# Designing a minibinder for a sand fly he1 protein

An exposed protein edge poses a chemical problem: greasy side chains favor burial, but covering them can also take water away from nearby backbone groups and charges, which then need new partners. The putative major epididymal secretory protein he1 from Phlebotominae presents such a mixture along its strands and loops. Our binder has 75 residues and three helices. All structures and effects on binding here are predicted by a computational model, not measured.

Target: MLRYLILAAFIPAILATEGVTTCAAGHDSPIQVTVEGCPVAPCDITLGGEAIMRVVFQAYQDIPSFSPRTIAFLLGIPVPYTLPPEIVNHACDHLEDGECPIPYGTVVTYVFRLPVGPNYPPTNNLQIELSLMDPSNNVINCVRVPINAVP

Starting binder: DEEPEKRKQKTLSEFDDEEDKEKYKFYYQLYKEYKALTSEEEKEAFKERSTEKVQELAPKISPEFIFKHILFILQ

In silico complex, binder last:
Amino acid sequence: MLRYLILAAFIPAILATEGVTTCAAGHDSPIQVTVEGCPVAPCDITLGGEAIMRVVFQAYQDIPSFSPRTIAFLLGIPVPYTLPPEIVNHACDHLEDGECPIPYGTVVTYVFRLPVGPNYPPTNNLQIELSLMDPSNNVINCVRVPINAVP
Amino acid sequence: DEEPEKRKQKTLSEFDDEEDKEKYKFYYQLYKEYKALTSEEEKEAFKERSTEKVQELAPKISPEFIFKHILFILQ
């Protein structure tokens, strides 16, 4: 078989995860979301581990800082998914190719790490909604990722 | 149908905390509202309005509570 890895160097190094969806509120979507190890949703995430998401987005206004906000939908019912304060308070430190303040028009990649507690039960049909929030609590962008929490 | 309070009381007797009982009752009502919806448009609107209320409760809802009680309702 010919080296298909050569085609990977010919194609952008990271492909977007297929099957991520928009948020229903009409909020802006990121340009691209890639979940590591998950080419196609639903993404299997091991309990006690973490999901790593690369969120590429454009600033449609100056963004002095931002924070992630998560909620899970478990069979359609919203369930809070509280993030550790160090993730919430330090999102700007996790821009792969930029820094805060993010000027209008700038495209950045945010590397979001979603911890998945070992105490959660295994379940299918979970959606994680990730919103990036500005300091005034406005939604910069929002995406939903179907996941399965697996043992 | 069996009295919903009897089912809640079996689960509620597992709670040591009145606040946890109120959180369970809240989610049981959300479940009942959601199950009554028939269109995807209604379900999406429900997700938006219920998310706001759940976010206000978020500091009070632990992973243990989710595992033990909320999943019980949904399964």

Changed residues always belong to the binder, and the residues they touch belong to the target. Each step modifies the running best, initially the starting binder, and is compared with it.

## Step 1

Two changes fall in helix 2: lysine 47 to leucine and glutamine 55 to asparagine. Lys47 packs against Phe73, close to the like charge of Arg144, while Gln55 rests on Ile71.

The design ranks lower. Leu47 touches Phe73 and Pro78, but the shorter Asn55 no longer reaches Ile71, which may contribute to the loss.

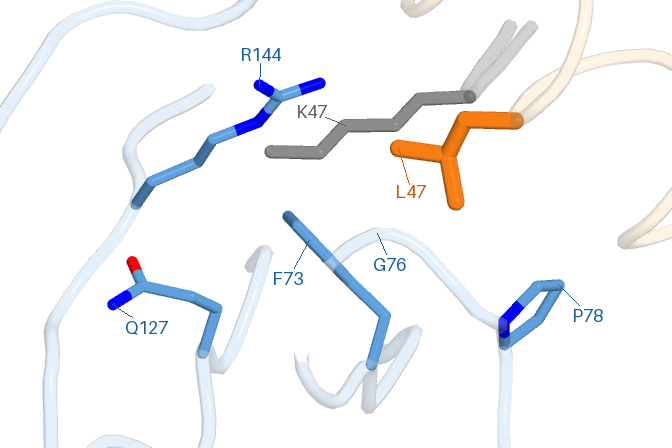
Lysine 47 to leucine near Phe73 and Arg144, with the old side chain gray, the new one orange and target residues blue. Each close-up shows one of several predicted models, with close polar atoms joined by dashes; some don't hold up in repeat predictions, and the text doesn't count them.

## Step 2

Lysine 47 to tyrosine replaces the side chain on Phe73, and isoleucine 61 to lysine replaces a loop residue lying on Pro80.

A weaker binder is expected. The binder docks differently, and neither new residue holds a steady contact, so the cause is hard to separate.

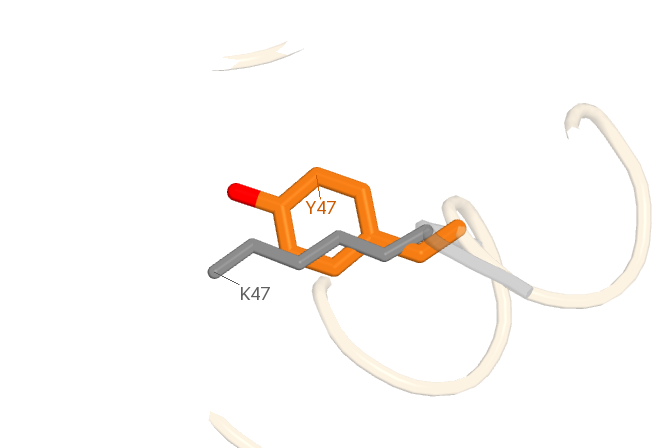
Lysine 47 to tyrosine, with the old binder laid onto the new pose and no target residue close enough to draw.

## Step 3

Lysine 47 to glutamate reverses the charge near Arg144. In helix 3, phenylalanine 67 to tryptophan alters a contact with Pro121, and leucine 74 to proline one with the target's Leu74 and Ile77.

The modelled interface deteriorates. Glu47 forms a salt bridge with Arg144, but the binder's Glu44 loses its own, so the bridge merely moves. Trp67 still touches Pro121, while the new proline, a poor helix former, loses hold of the target.

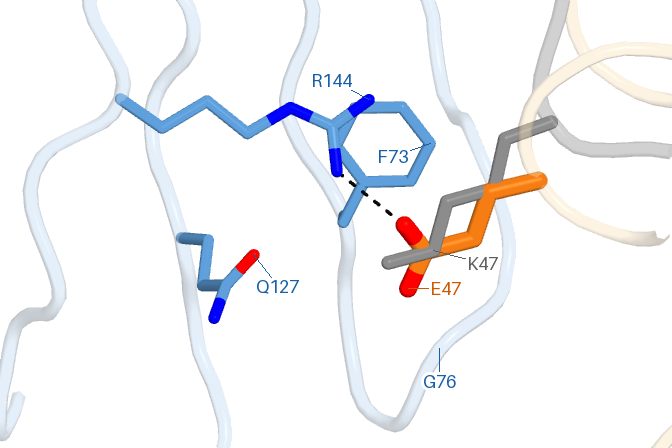
Lysine 47 to glutamate beside Phe73 and Arg144.

## Step 4

We take glutamine 55 to phenylalanine, isoleucine 61 to glutamate and proline 63 to glutamate. The old residues touch Ile71, Pro80 and Tyr120, respectively.

The result is a predicted loss. Phe55 stays on Ile71, and Glu63 packs against Pro80, Tyr81 and Tyr120 while hydrogen bonding to Thr82. Glu61, however, leaves Pro80, and a charge at this position may outweigh the new bonds.

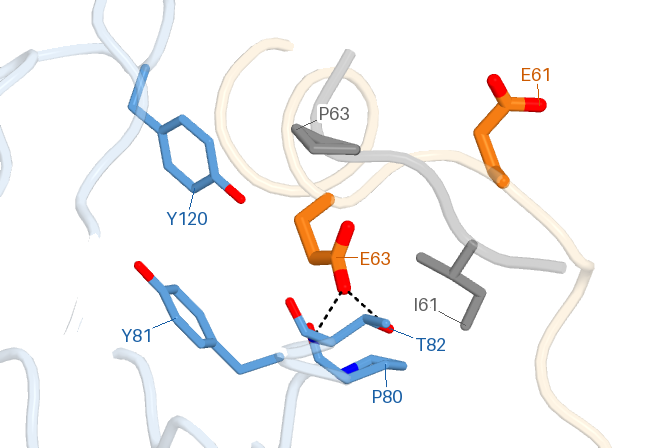
Proline 63 to glutamate and isoleucine 61 to glutamate near Pro80, Thr82 and Tyr120.

## Step 5

The changes are tyrosine 27 to phenylalanine, lysine 47 to histidine and leucine 74 to glutamine. Tyr27, in helix 1, covers Ile77 and hydrogen bonds to the Pro78 backbone. Lys47 lies on Phe73, and the binder's Leu74 on the target's Leu74 and Ile77.

The ranking is essentially unchanged. Phe27 and Gln74 only graze the target, but His47 keeps Phe73 and bonds to the Gly76 backbone, perhaps compensating.

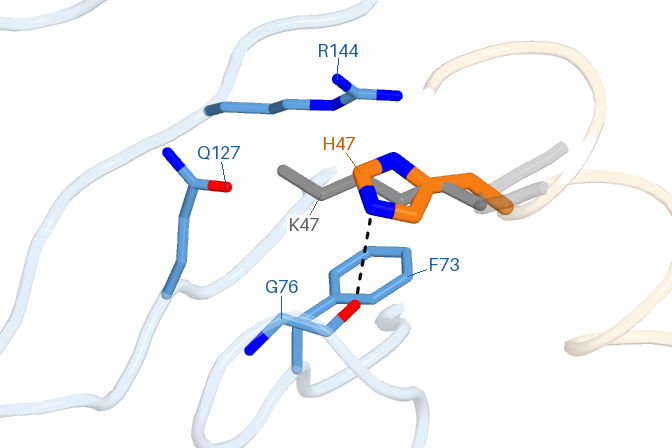
Lysine 47 to histidine near Phe73 and Gly76.

## Step 6

Glutamine 55 to phenylalanine comes with isoleucine 66 to leucine and histidine 69 to tyrosine. Gln55 touches Ile71, Ile66 touches Val79, and His69 has no steady partner.

This design is expected to be a stronger binder and becomes the running best, with all three changes carried forward. Phe55 spans Arg69 and Ile71, Leu66 keeps Val79, and Tyr69 makes no steady contact. The binder's Phe67 also gains Ala72 and Val79. Broader nonpolar packing plausibly helps, though no change is isolated.

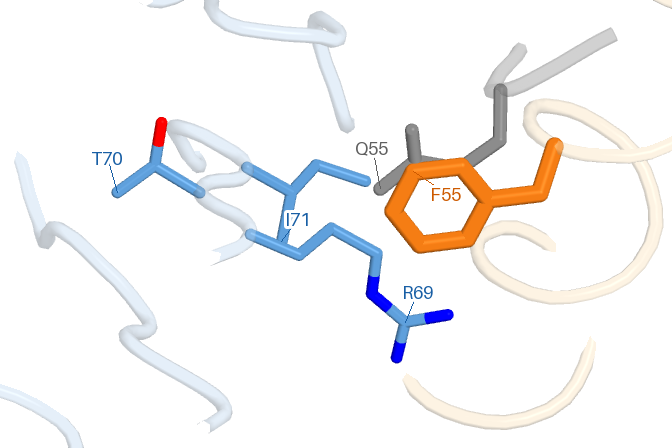
Glutamine 55 to phenylalanine beside Arg69 and Ile71.

## Step 7

Glutamate 44 to methionine replaces the salt-bridge partner of Arg144. Leucine 71 to glycine replaces a side chain packed against the target's Leu74, Pro121 and Thr123.

The design ranks far lower. Met44 only brushes Ala24, Gly71 has no steady contact, and the binder's Phe67 loses Ala72 and Val79. Losing both a charge pair and a nonpolar anchor probably explains the drop.

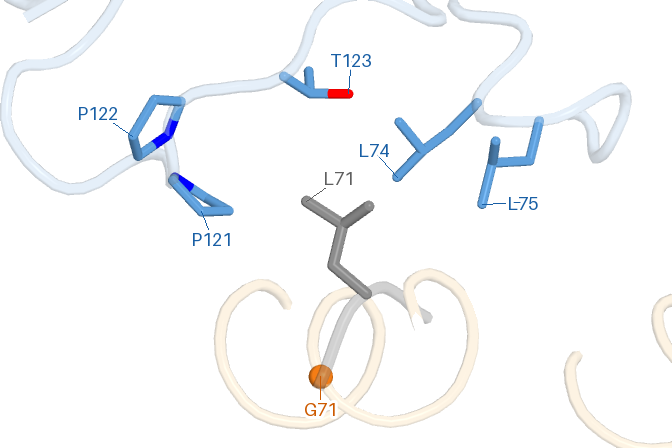
Leucine 71 to glycine near the target's Leu74, Pro121 and Thr123.

## Step 8

Two side chains shorten: lysine 47 to serine and glutamate 64 to aspartate. In the running best, Lys47 touches Phe73 and hydrogen bonds to Gln127, while Glu64 lies against Asn119 and Tyr120.

The predicted loss is large. The binder shifts, Ser47 keeps Phe73 but trades Gln127 for the Gly76 backbone, and Asp64 falls out of contact. Reach may matter at either position.

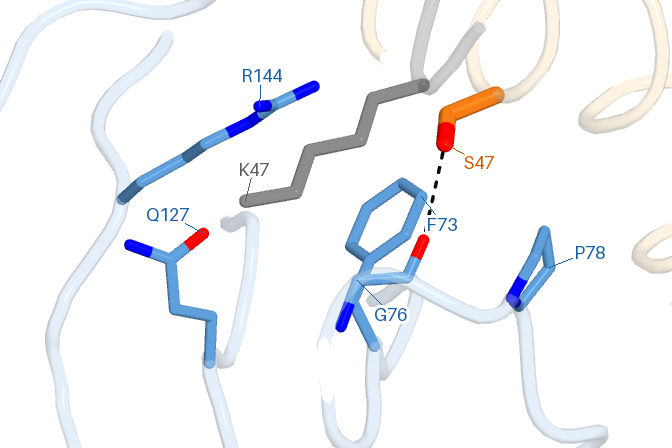
Lysine 47 to serine near Phe73, Gly76 and Gln127.

## Step 9

Next come threonine 38 to aspartate, serine 50 to threonine and leucine 71 to lysine. Thr38 sits in a loop without steady contact, Ser50 touches Pro78, and Leu71 lies on the target's Leu74, Pro121 and Thr123.

The changes are predicted to destabilize the complex. The binder shifts, and no new residue holds a contact. A charged lysine probably suits the largely nonpolar patch poorly.

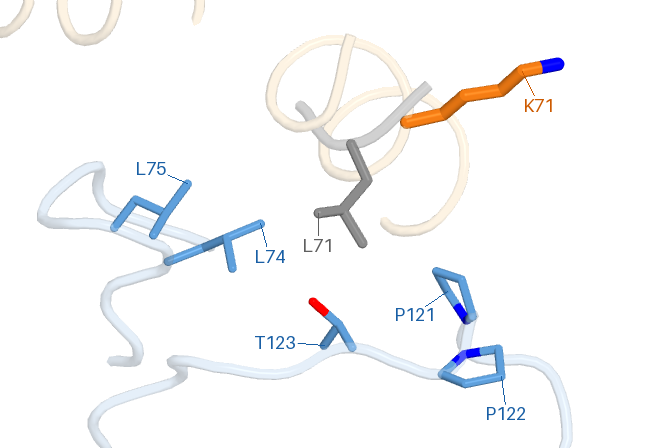
Leucine 71 to lysine near the target's Leu74 and Pro121.

## Step 10

Tyrosine 31 to phenylalanine accompanies leucine 66 to serine and leucine 71 to serine. Tyr31 grazes Ile77, Leu66 covers Val79, and Leu71 covers the patch around Pro121.

A much weaker binder is expected. Phe31 settles on Ile77 and Ser66 bonds to the Pro80 backbone, but Ser71 scarcely reaches Pro121. The gains apparently cannot replace the surface that the leucines bury.

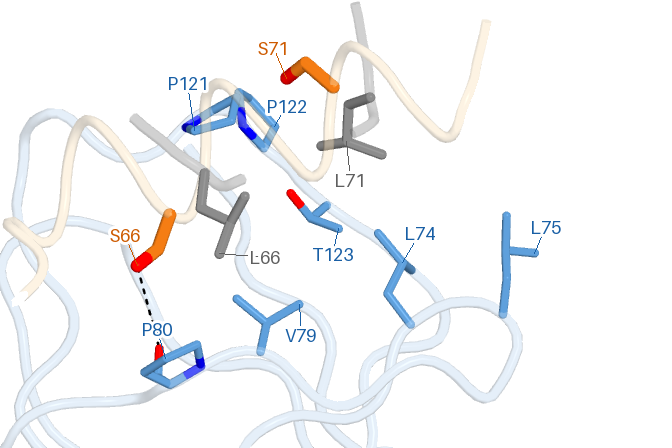
Leucine 71 to serine and leucine 66 to serine near the target's Leu74, Val79 and Pro121.

## Step 11

Leucine 30 to alanine trims a residue that grazes Ile77, and lysine 47 to leucine replaces the partner of Phe73 and Gln127.

The modelled interface deteriorates sharply. The model cannot place the binder reliably, so there are no contacts to explain why.

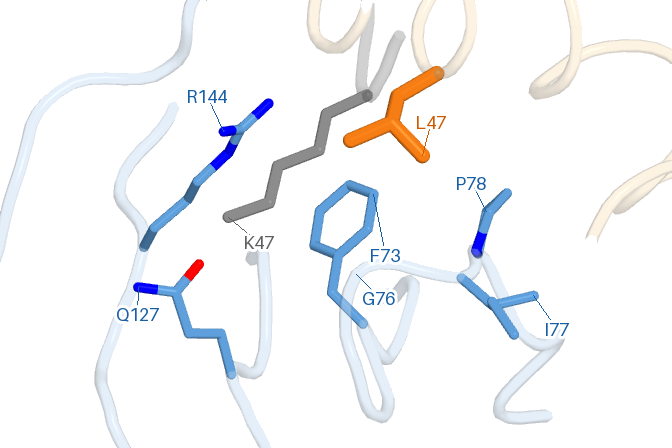
Lysine 47 to leucine, shown with Phe73, Gln127 and Arg144.

## Step 12

We change leucine 30 to phenylalanine, glutamate 64 to methionine and isoleucine 70 to methionine. Leu30 brushes Ile77, Glu64 meets Asn119 and Tyr120, and Ile70 packs against the target's Leu74 and Ile77.

The design ranks much lower, again without a trustworthy placement. Both steps alter Leu30, which might support the binder's own fold, but neither isolates it.

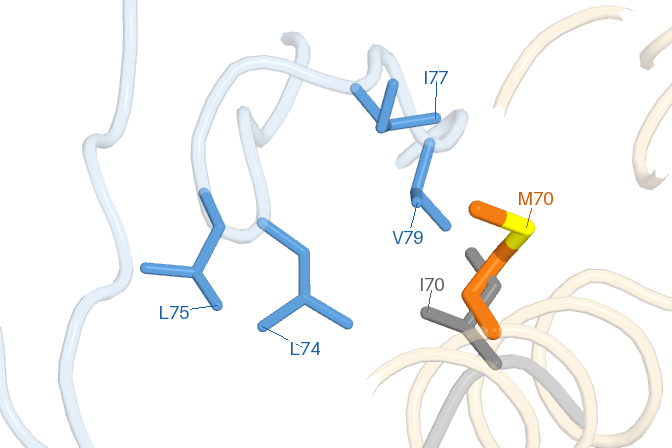
Isoleucine 70 to methionine, shown with the target's Leu74 and Ile77.

## Step 13

Helix 2 receives phenylalanine 46 to tyrosine, glutamate 48 to alanine and phenylalanine 55 to tyrosine. Phe46 touches Ile77, Glu48 touches Ala25, and Phe55 lies across Arg69 and Ile71.

There is no clear predicted gain or loss, and the running best stays. Tyr55 keeps its packing and adds a hydrogen bond to Arg69, while Tyr46 leaves Ile77 and Ala48 only skims Ala24. These effects may cancel.

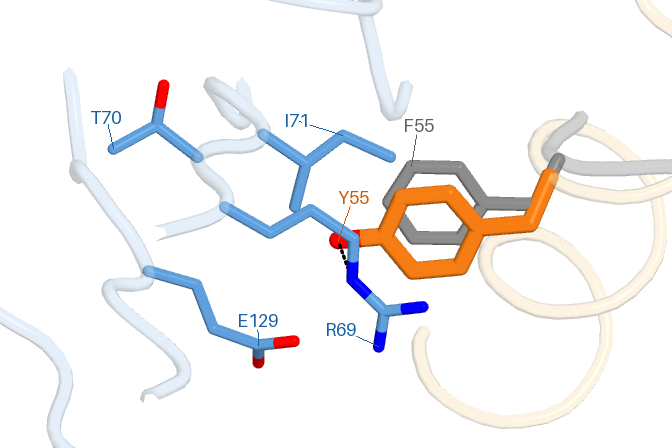
Phenylalanine 55 to tyrosine beside Arg69 and Ile71.

## Step 14

The changes are leucine 30 to methionine, proline 63 to phenylalanine and leucine 71 to phenylalanine. Leu30 grazes Ile77, Pro63 touches Tyr120, and Leu71 sits on the target's Leu74, Pro121 and Thr123.

A large predicted loss follows. Met30 packs against Ile77 and Pro78, and Phe63 against Val79 and Tyr120. Yet Phe71 finds no steady contact, and the binder's Phe67 loses Ala72, Val79 and Leu126. Shape seems to matter here as well as hydrophobicity.

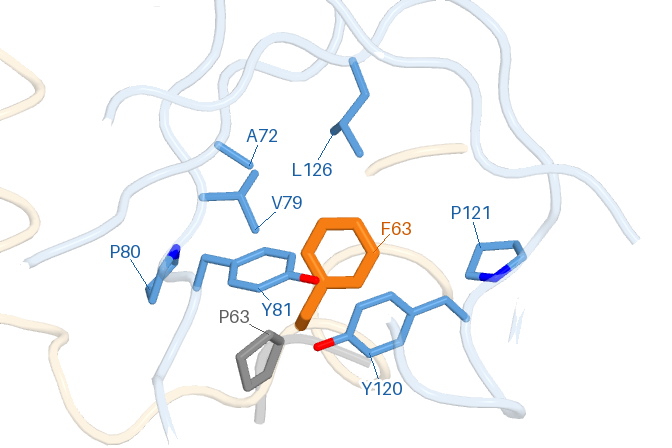
Proline 63 to phenylalanine near Val79 and Tyr120.

## Step 15

Lysine 47 to phenylalanine replaces the partner of Phe73 and Gln127. Phenylalanine 67 to valine shrinks a residue nestled among the target's Ala72, Leu74, Val79, Tyr120, Pro121 and Leu126.

The pair is predicted to destabilize the complex severely. Phe47 packs against Phe73 and Arg144 but cannot bond to Gln127. Val67 misses Ala72, Val79 and Leu126, probably leaving the pocket underfilled.

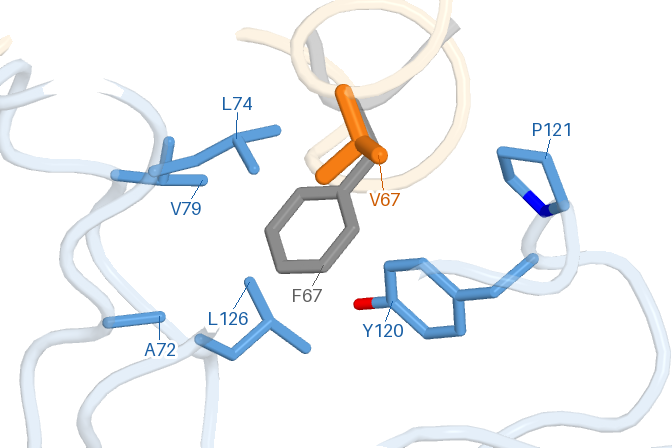
Phenylalanine 67 to valine among Ala72, Val79, Pro121 and Leu126.

## Step 16

Tyrosine 27 to histidine joins proline 63 to glutamate. Tyr27 covers Ile77 and bonds to the Pro78 backbone, while Pro63 touches Tyr120.

The modelled interface improves, and both changes enter the running best. His27 preserves the backbone bond. Glu63 packs along Pro80, Tyr81 and Thr82, hydrogen bonding to both the backbone and side chain of Thr82. Satisfying these polar groups plausibly helps. The same glutamate appears in the lower-ranked design of step 4, however, so context matters and it cannot take sole credit.

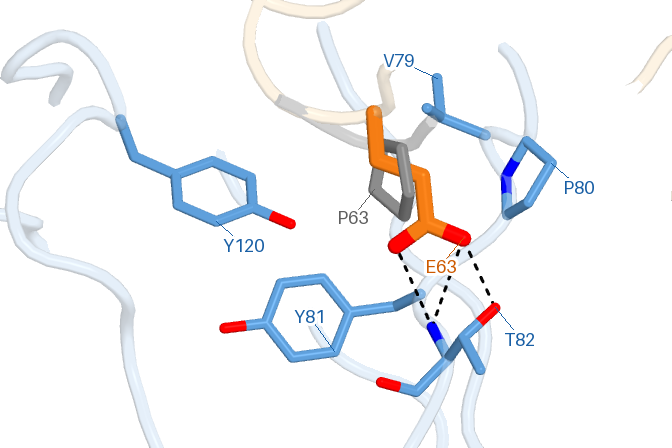
Proline 63 to glutamate beside Pro80, Tyr81 and Thr82.

## What this target wants

The best design comes from step 16 and carries His27, Phe55, Glu63, Leu66 and Tyr69. It ranks far higher than the starting binder, with a confidently predicted interface.

Final binder: DEEPEKRKQKTLSEFDDEEDKEKYKFHYQLYKEYKALTSEEEKEAFKERSTEKVFELAPKISEEFLFKYILFILQ

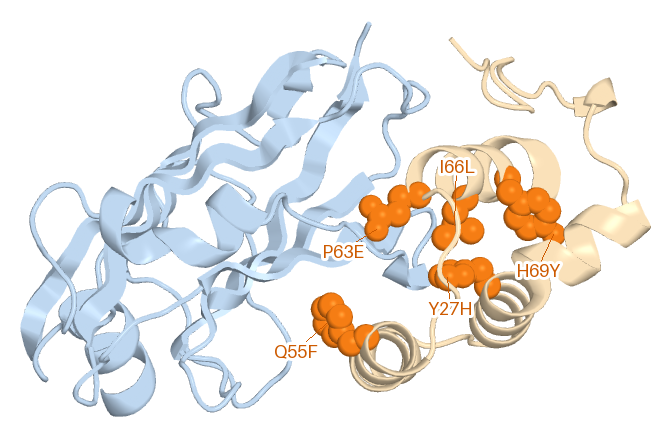
The final complex, with the target pale blue, the binder pale orange and side chains that differ from the start as orange spheres.

The predictions favor a nonpolar center on the binder's helix 3: a large ring at 67 between the target's Val79 and Pro121, leucine at 71 against the target's Leu74 and Pro121, and an aliphatic residue at 66 on Val79. Binder residues Tyr31, Tyr34 and Phe46 cover Ile77, and phenylalanine or tyrosine at 55 suits the target's Arg69 and Ile71.

Around this center, they favor polar binder residues that reach a partner: a hydrogen-bond donor at 27 for the Pro78 backbone, Glu44 for Arg144, Glu63 for Thr82 and Glu64 against Asn119 and Tyr120. Lysine remains the choice at 47 despite nearby Arg144; only a histidine variant holds level.

Since changes come in groups, the warnings are inferences. The predictions argue against shrinking binder positions 66 and 67, putting a tiny, charged or aromatic residue at 71, placing a charge at 61, or disturbing Leu30.